Changing a nanobody against an XRE family transcriptional regulator, one trial at a time

Target, an XRE family transcriptional regulator from Cryobacterium: MSTSTRILEARVRAGLSQSQLAARAGVAQSNLSAYESGCVRPRPETLALILAATALLPSAVLRRNRDTVLELAGRRRAGNVRVFGSVARRTDAAGSDIDLLVTFDPGASILDAVGLVLDLEQLLGVHVDVMSDRAEGAIRDRAVAEAVPL
Starting binder, a nanobody: QVQLVESGGGLVQAGGSLRLSCTASGRTFSDLFNAWFRQAPGKERDRVSAIRTNGGGTWYHDSVKGRFTISRDNAKNTVYLQMNSLKPEDTAVYYCAAAELNHLYYGLRFDYWGQGTQVTVSS

Computed backbone of the complex, before any changes:
Amino acid sequence: MSTSTRILEARVRAGLSQSQLAARAGVAQSNLSAYESGCVRPRPETLALILAATALLPSAVLRRNRDTVLELAGRRRAGNVRVFGSVARRTDAAGSDIDLLVTFDPGASILDAVGLVLDLEQLLGVHVDVMSDRAEGAIRDRAVAEAVPL
Amino acid sequence: QVQLVESGGGLVQAGGSLRLSCTASGRTFSDLFNAWFRQAPGKERDRVSAIRTNGGGTWYHDSVKGRFTISRDNAKNTVYLQMNSLKPEDTAVYYCAAAELNHLYYGLRFDYWGQGTQVTVSS
């Protein structure tokens, strides 16, 4: 399998844009585009960095930042932080969202919830959805059933 | 059917200031977040600041806290980003965006984007 095919298939399998993969790998996006088209062959060291960057999963990012995530949640009046969705099922890919289920303190506002999302996205570089465990409906019930502690 | 138009970008020396404006037209929503994003050459687009249209909250990326201020004039459907103490690393195309609130998930989905305005900070 060619180097260009290896890069393209790894990127697509990870669900990443060229811009996202280039940023994670520390290369210019124009260089990544040239590597994927076969116009330029990357050095072995550069290829290794590119392929390693496709393996960075939201679950790994979350695990590395667990204590900071919990601290940020507390600052936004949220506790009992659990994960659900693909991260909880261990089916996450590089482009997957992180889905969190939390308990907000009495008196927390929508600004606490949205602020938490933005704080976490800044920290993690991954899209984050936050659901209150006070939500109602089938989606919430499934989230509670599959949720695991952070 | 929301149209966002940015203005106010330009070239400025380090330590200087700029004020960006974003005017919305078309369909209006009762409760939105407006945000500024930026994209430097070779980097992903990233969030800079956000404000809720009904008041009561702002958010700032850590790299701009204390230097940038987001504000809104609801009568003019305009969001502002006052950028002070500018640094070369603030050089980017700045985008205005808007997201409707989703009360089931508090994730923001920015479905509406402006064309971008270039900000260049020279040393």

Where does the binder sit? The modelled site has a greasy centre on the target's helices (I110, L111, A113, V114, V117, L118), with a polar edge at D119, E121 and Q122. Beside it run the strand residues V128 to S132, with F84, F104, H127 and I139 close by. In the starting design, F33 in CDR1 packs on V114, and Y105 and Y106 in CDR3 reach the strands. W59, H61 and D62 hold the polar edge. Residues are numbered straight along each chain, not by an antibody scheme.

How far can the answers be trusted? Structures and outcomes alike are computed, not measured, so real binding could turn out differently.

1. Weaker or stronger: the binder with R52Y+F110Y, set against the starting design?
Prediction: Stronger, so both mutations are carried forward. In CDR2, R52 packs on the target's L111; Y52 covers I110 as well. In CDR3, F110 has no steady contact, and Y110 only grazes L118. An aromatic ring probably suits this greasy patch better than a charged arginine, but the two mutations arrive together and their shares can't be separated.

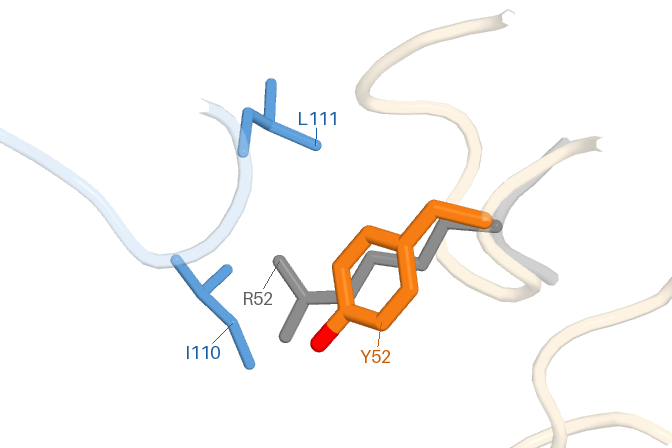
R52Y beside target residues I110 and L111, with the old side chain gray, the new one orange and the target's residues blue. Only one of the repeated predictions is pictured each time, with dashes for its possible hydrogen bonds; the text follows the consensus of the predictions, so the two can differ.

2. Does L108T give this binder better affinity for the target than the best design so far has?
Prediction: No, much poorer affinity, and L108 stays. This CDR3 residue's backbone hydrogen-bonds to the target's H127, while its side chain lies near V114 and L118. With T108 the model finds no dependable placement, so there are no new contacts to read. Threonine is smaller and more polar, which may suit these greasy neighbours less.

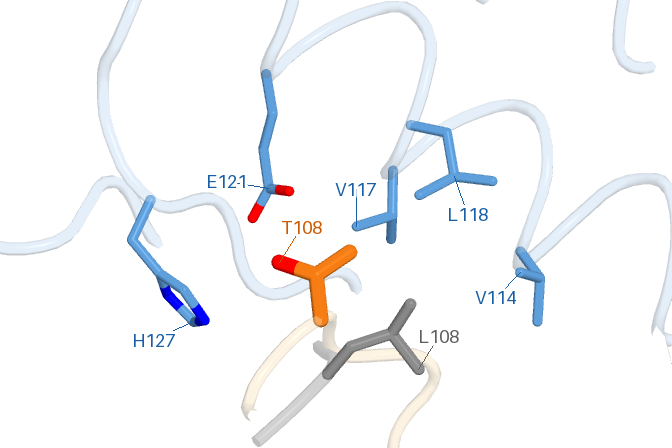
L108T near target residues V114, L118 and H127, the variant laid onto the earlier design's pose.

3. If it isn't too much trouble, could you let me know whether Y106R is likely to hurt the best design's interaction with the target?
Prediction: Yes, it likely hurts it badly, and the mutation is dropped. Y106, in CDR3, packs on the target's I110, A113 and V130 and shares a backbone-to-backbone hydrogen bond with V130. R106 gets no reliable pose. A likely reason is that a positive charge is costly to bury among nonpolar side chains.

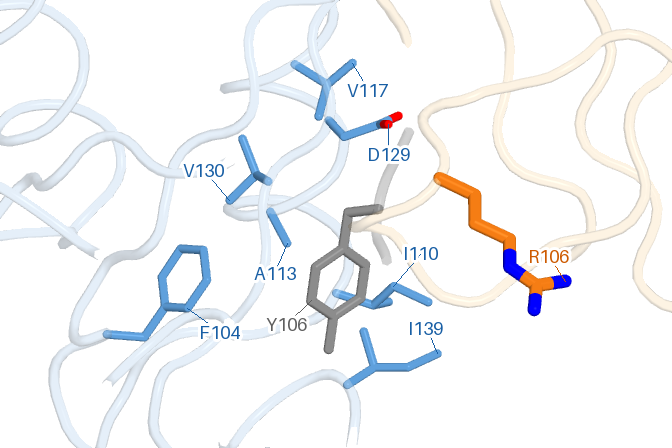
Y106R near target residues I110, A113 and V130, the variant laid onto the earlier design's pose.

4. Weaker or stronger: the binder with F33G, compared with the best design so far?
Prediction: Much weaker, so F33 is kept. This CDR1 phenylalanine packs on the target's V114 and L118. Glycine has no side chain to replace that contact, which probably explains the drop, although the model can't settle on a pose for the variant.

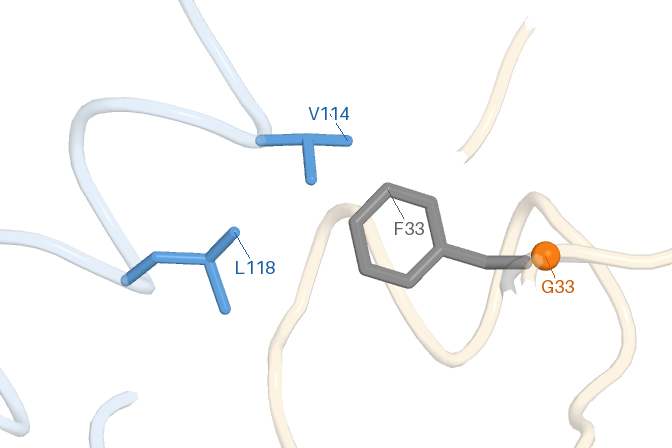
F33G near target residues V114 and L118, the variant laid onto the earlier design's pose.

5. Does G107D give this binder better affinity for the target than the best design so far has?
Prediction: No, much poorer affinity, and G107 remains. This CDR3 glycine lies lightly against the target's V117, H127, V128, D129 and V130. D107 can't be placed with confidence. One plausible cause is the new negative charge arriving close to D129, which is also negative.

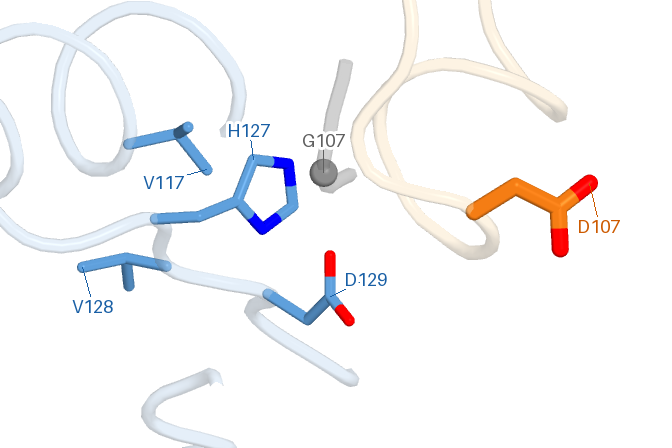
G107D near target residues V117, H127, V128 and D129, the variant laid onto the earlier design's pose.

6. If it isn't too much trouble, could you let me know whether Y52Q is likely to hurt the best design's interaction with the target?
Prediction: Yes, it likely hurts it badly; Y52 stays. In CDR2, Y52 packs on the target's I110 and L111, while Q52 only brushes I110. F33 shifts from L118 to I110, and L108 loses its backbone hydrogen bond to H127. Glutamine is polar and has no ring, so it probably covers this greasy patch poorly.

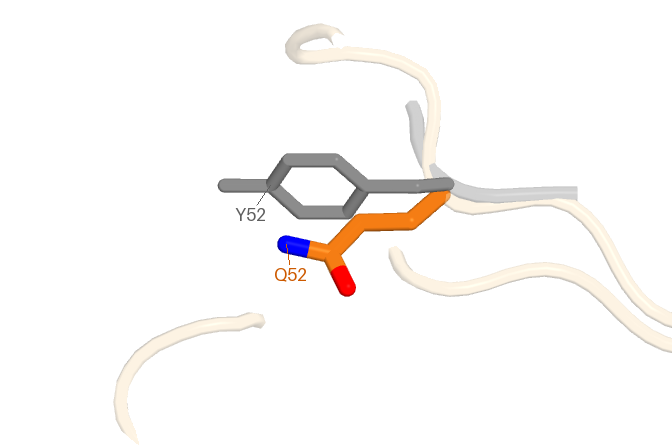
Y52Q with the old binder laid onto the new pose, where no target residue is close enough to be drawn.

7. Weaker or stronger: the binder with Y106I, compared with the best design so far?
Prediction: Weaker, so Y106 holds its place. I106 keeps the target's I110 and A113 and the backbone pairing with V130, and adds V114 and V117, but its side chain no longer packs on V130. Nearby, L104 and Y105 both lose I139. Isoleucine is greasy enough but lacks tyrosine's ring, which may be what is missed.

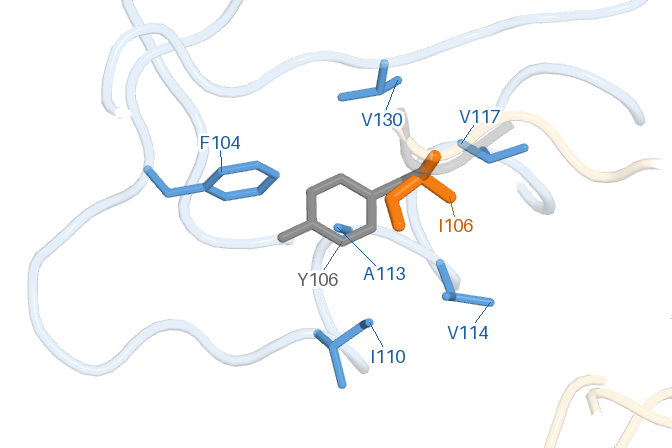
Y106I near target residues I110, A113, V114, V117 and V130.

8. Does Y105F give this binder better affinity for the target than the best design so far has?
Prediction: Yes, better affinity, and F105 is carried forward. In CDR3, Y105 packs on the target's D129, M131 and I139; F105 keeps all three and adds F84. G107 also gains a backbone hydrogen bond to D129, while R109 loses its salt bridge there. Shedding a polar hydroxyl probably suits the greasy neighbours F84, M131 and I139.

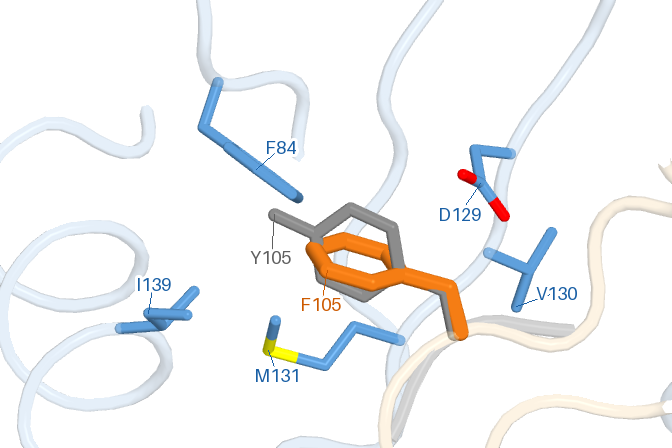
Y105F near target residues F84, D129, M131 and I139.

9. If it isn't too much trouble, could you let me know whether Y106R, now tried beside F105, is likely to hurt the interaction with the target?
Prediction: Yes, it likely hurts it badly, and the best design stands. Y106 now packs on the target's F104 and V114 as well as I110, A113 and V130. R106 again finds no trustworthy pose. The same inference holds as before: a charge fits badly in nonpolar surroundings.

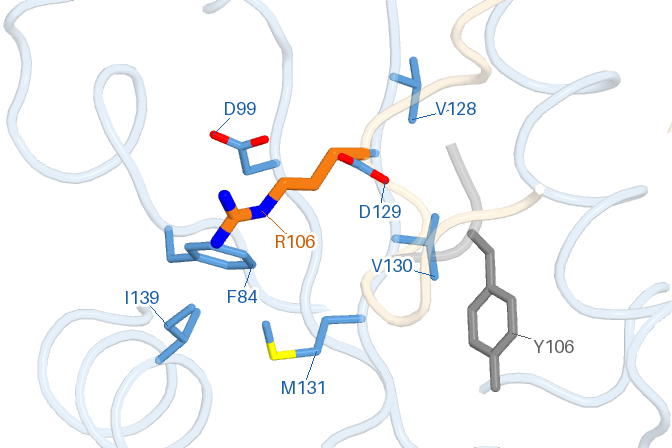
Y106R near target residues D129, V130, M131 and I139, the variant laid onto the earlier design's pose.

10. Weaker or stronger: the binder with L104H, compared with the best design so far?
Prediction: Weaker, so L104 is retained. This CDR3 leucine packs on the target's I139; H104 merely skims V130 and M131. F33 gains L118, but L108 lets go of V114 and G107 loses its backbone hydrogen bond to D129. Histidine is more polar than leucine, probably a poorer match for I139.

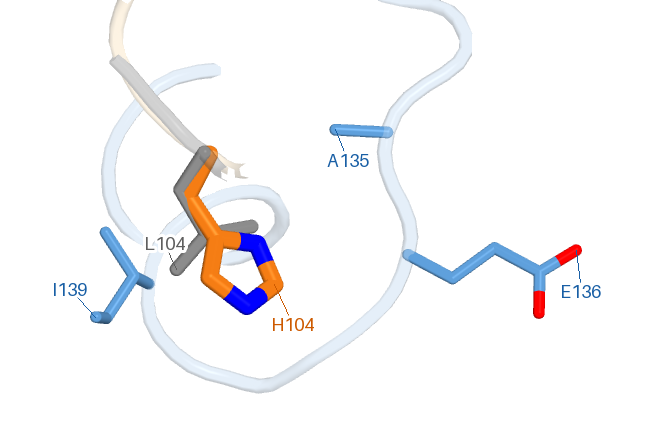
L104H near target residues A135, E136 and I139.

11. Does F33E give this binder better affinity for the target than the best design so far has?
Prediction: No, much poorer affinity, and F33 stays. In CDR1, F33 packs on the target's V114. The model has no firm placement for E33. Glutamate swaps a greasy ring for a negative charge, which V114 and its nonpolar neighbours can't be expected to welcome.

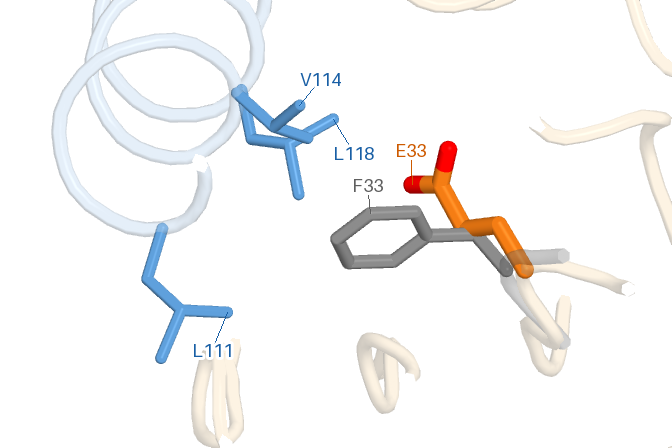
F33E near target residues L111, V114 and L118, the variant laid onto the earlier design's pose.

12. If it isn't too much trouble, could you let me know whether G107R is likely to hurt the best design's interaction with the target?
Prediction: Yes, it likely hurts it, and G107 is kept. R107 packs on the target's D129 and forms a salt bridge with it, in place of the glycine's backbone hydrogen bond. However, Y106 loses V114 and L108 loses its backbone bond to H127. The attraction of opposite charges may not repay those losses.

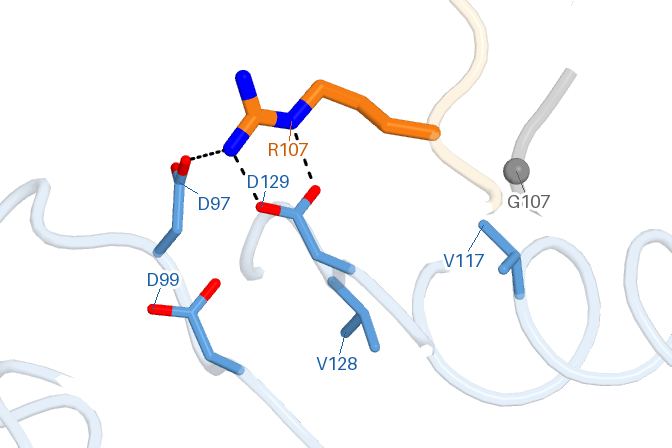
G107R near target residues D97, D99, V117, V128 and D129.

13. Weaker or stronger: the binder with Y106N, compared with the best design so far?
Prediction: Much weaker, so Y106 remains. The tyrosine packs on five target residues, F104, I110, A113, V114 and V130, whereas N106 has no pose worth reading. Asparagine is small and polar, so it probably can't fill a greasy space that suits a large ring.

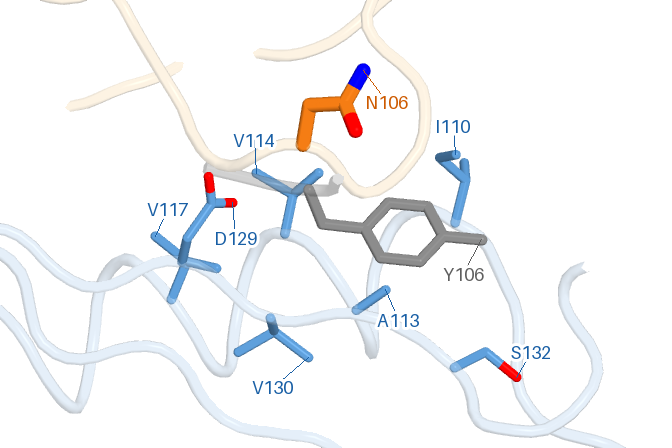
Y106N near target residues I110, A113, V114 and V130, the variant laid onto the earlier design's pose.

14. Does Y106K+G107R give this binder better affinity for the target than the best design so far has?
Prediction: No, much poorer affinity, and neither mutation is kept. K106 hardly meets the target's D129 and V130. R107 packs on H127 and D129, forms a salt bridge with D97 and keeps the backbone bond to D129. G107R alone is predicted to cost less, so K106 probably adds harm, though it is never tried by itself.

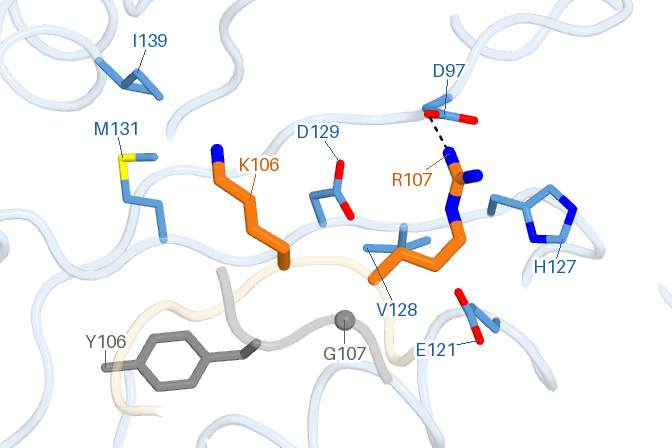
Y106K+G107R near target residues D97, H127, V128 and D129, the old binder laid onto the new pose.

15. If it isn't too much trouble, could you let me know whether L104Y is likely to hurt the best design's interaction with the target?
Prediction: Yes, it likely hurts it, and L104 stays. Y104 has only loose contact with the target's V130, M131, E136 and I139, where leucine packs on I139. Y106 and L108 both lose V114. Tyrosine is bulkier and more polar than leucine, and may fit less neatly here.

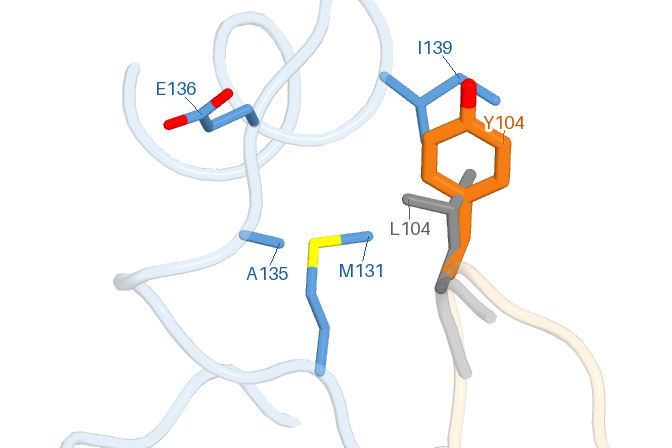
L104Y near target residues M131, A135, E136 and I139.

16. Weaker or stronger: the binder with A50F+G55R, compared with the best design so far?
Prediction: Much weaker, so both CDR2 positions revert. A50 just reaches the target's L118, and G55 has no steady contact. Neither new side chain is placed confidently, so the contacts don't explain the result. The far larger phenylalanine may crowd its surroundings, but the two mutations aren't separated.

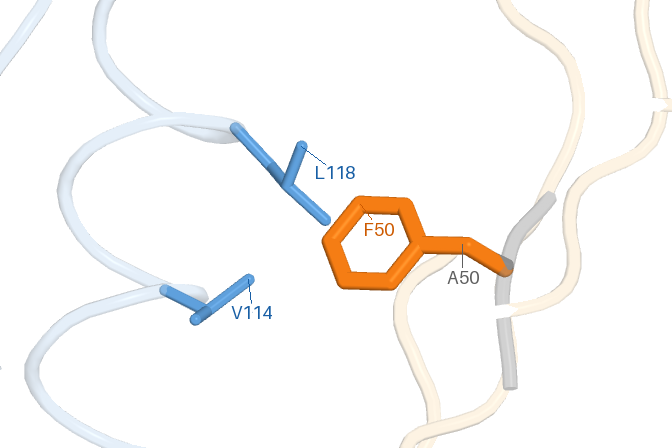
A50F near target residues V114 and L118, the variant laid onto the earlier design's pose.

17. Does F105Y+L108I give this binder better affinity for the target than the best design so far has?
Prediction: No, poorer affinity, and F105 and L108 are kept. Y105 holds the target's M131 and I139 but loses F84 and D129. I108 packs on V117 and L118, giving up V114 and the backbone bond to H127. R109 regains its salt bridge with D129. The tyrosine's added polarity may contribute, but the pair can't be untangled.

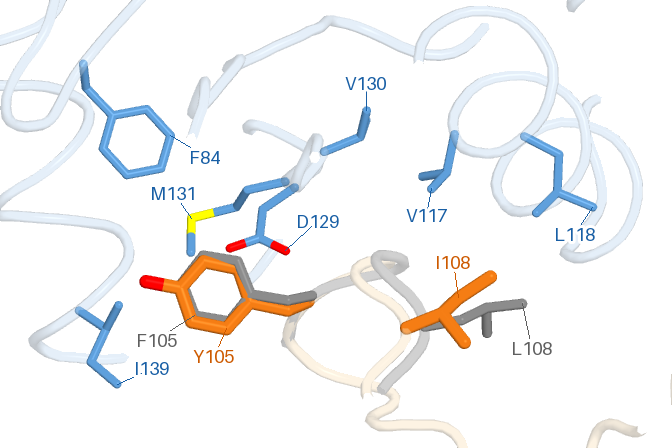
F105Y+L108I near target residues F84, V117, L118, D129, M131 and I139.

18. If it isn't too much trouble, could you let me know whether F33W is likely to hurt the best design's interaction with the target?
Prediction: No, it should actually help, and W33 is carried forward. F33 packs on the target's V114; W33 keeps that contact and adds L111. Tryptophan's larger aromatic surface probably covers more of this greasy helix face.

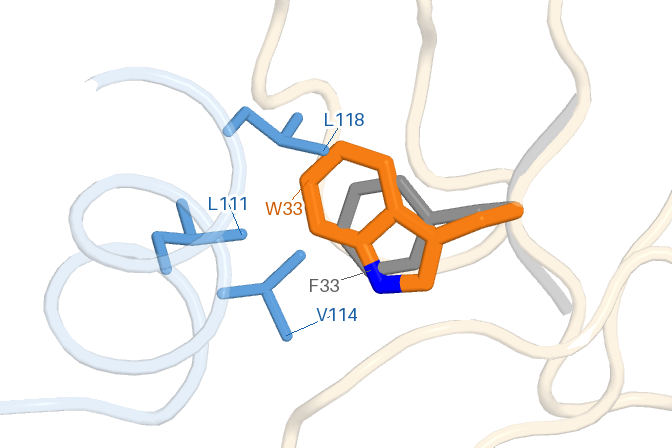
F33W near target residues L111, V114 and L118.

Which design comes out on top? The one from trial 18, carrying F33W, R52Y, Y105F and F110Y, is predicted to bind far more strongly than the starting design.
Final binder: QVQLVESGGGLVQAGGSLRLSCTASGRTFSDLWNAWFRQAPGKERDRVSAIYTNGGGTWYHDSVKGRFTISRDNAKNTVYLQMNSLKPEDTAVYYCAAAELNHLFYGLRYDYWGQGTQVTVSS

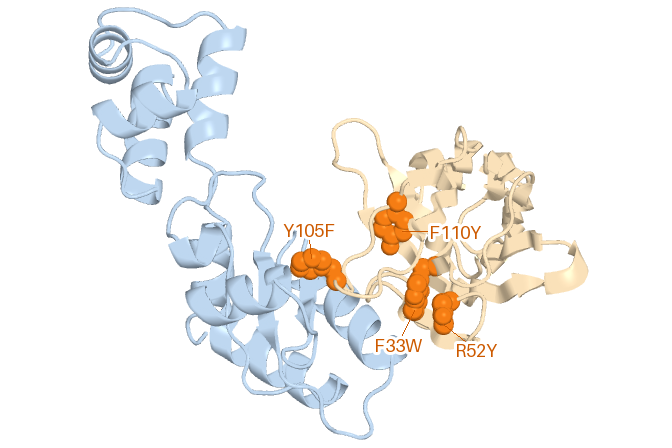
The whole final complex, with the target pale blue, the binder pale orange and the side chains that differ from the start as orange spheres.

What does this target want from a binder? The predictions favor large aromatic side chains over its greasy helix face. At 33, tryptophan does better than phenylalanine, while glycine and glutamate do badly. At 52, tyrosine beats glutamine; its gain over arginine came along with F110Y, so that credit is shared. At 106, tyrosine is preferred to arginine, asparagine and even greasy isoleucine, and lysine fared badly alongside G107R.

Near the strands and I139, the predictions favor phenylalanine at 105 and leucine at 104, where histidine and tyrosine both lose ground. Leucine also looks best at 108: threonine is much worse, and isoleucine was tried only together with F105Y. Glycine suits 107, where neither charge helps, even when arginine pairs with D129. At the polar edge, R47, W59, H61 and D62 make contacts with L118, D119, E121 and Q122 that look worth keeping, though no trial tests them. Above all, avoid placing charged or small polar side chains against the greasy centre, and be wary of changing A50 and G55 together.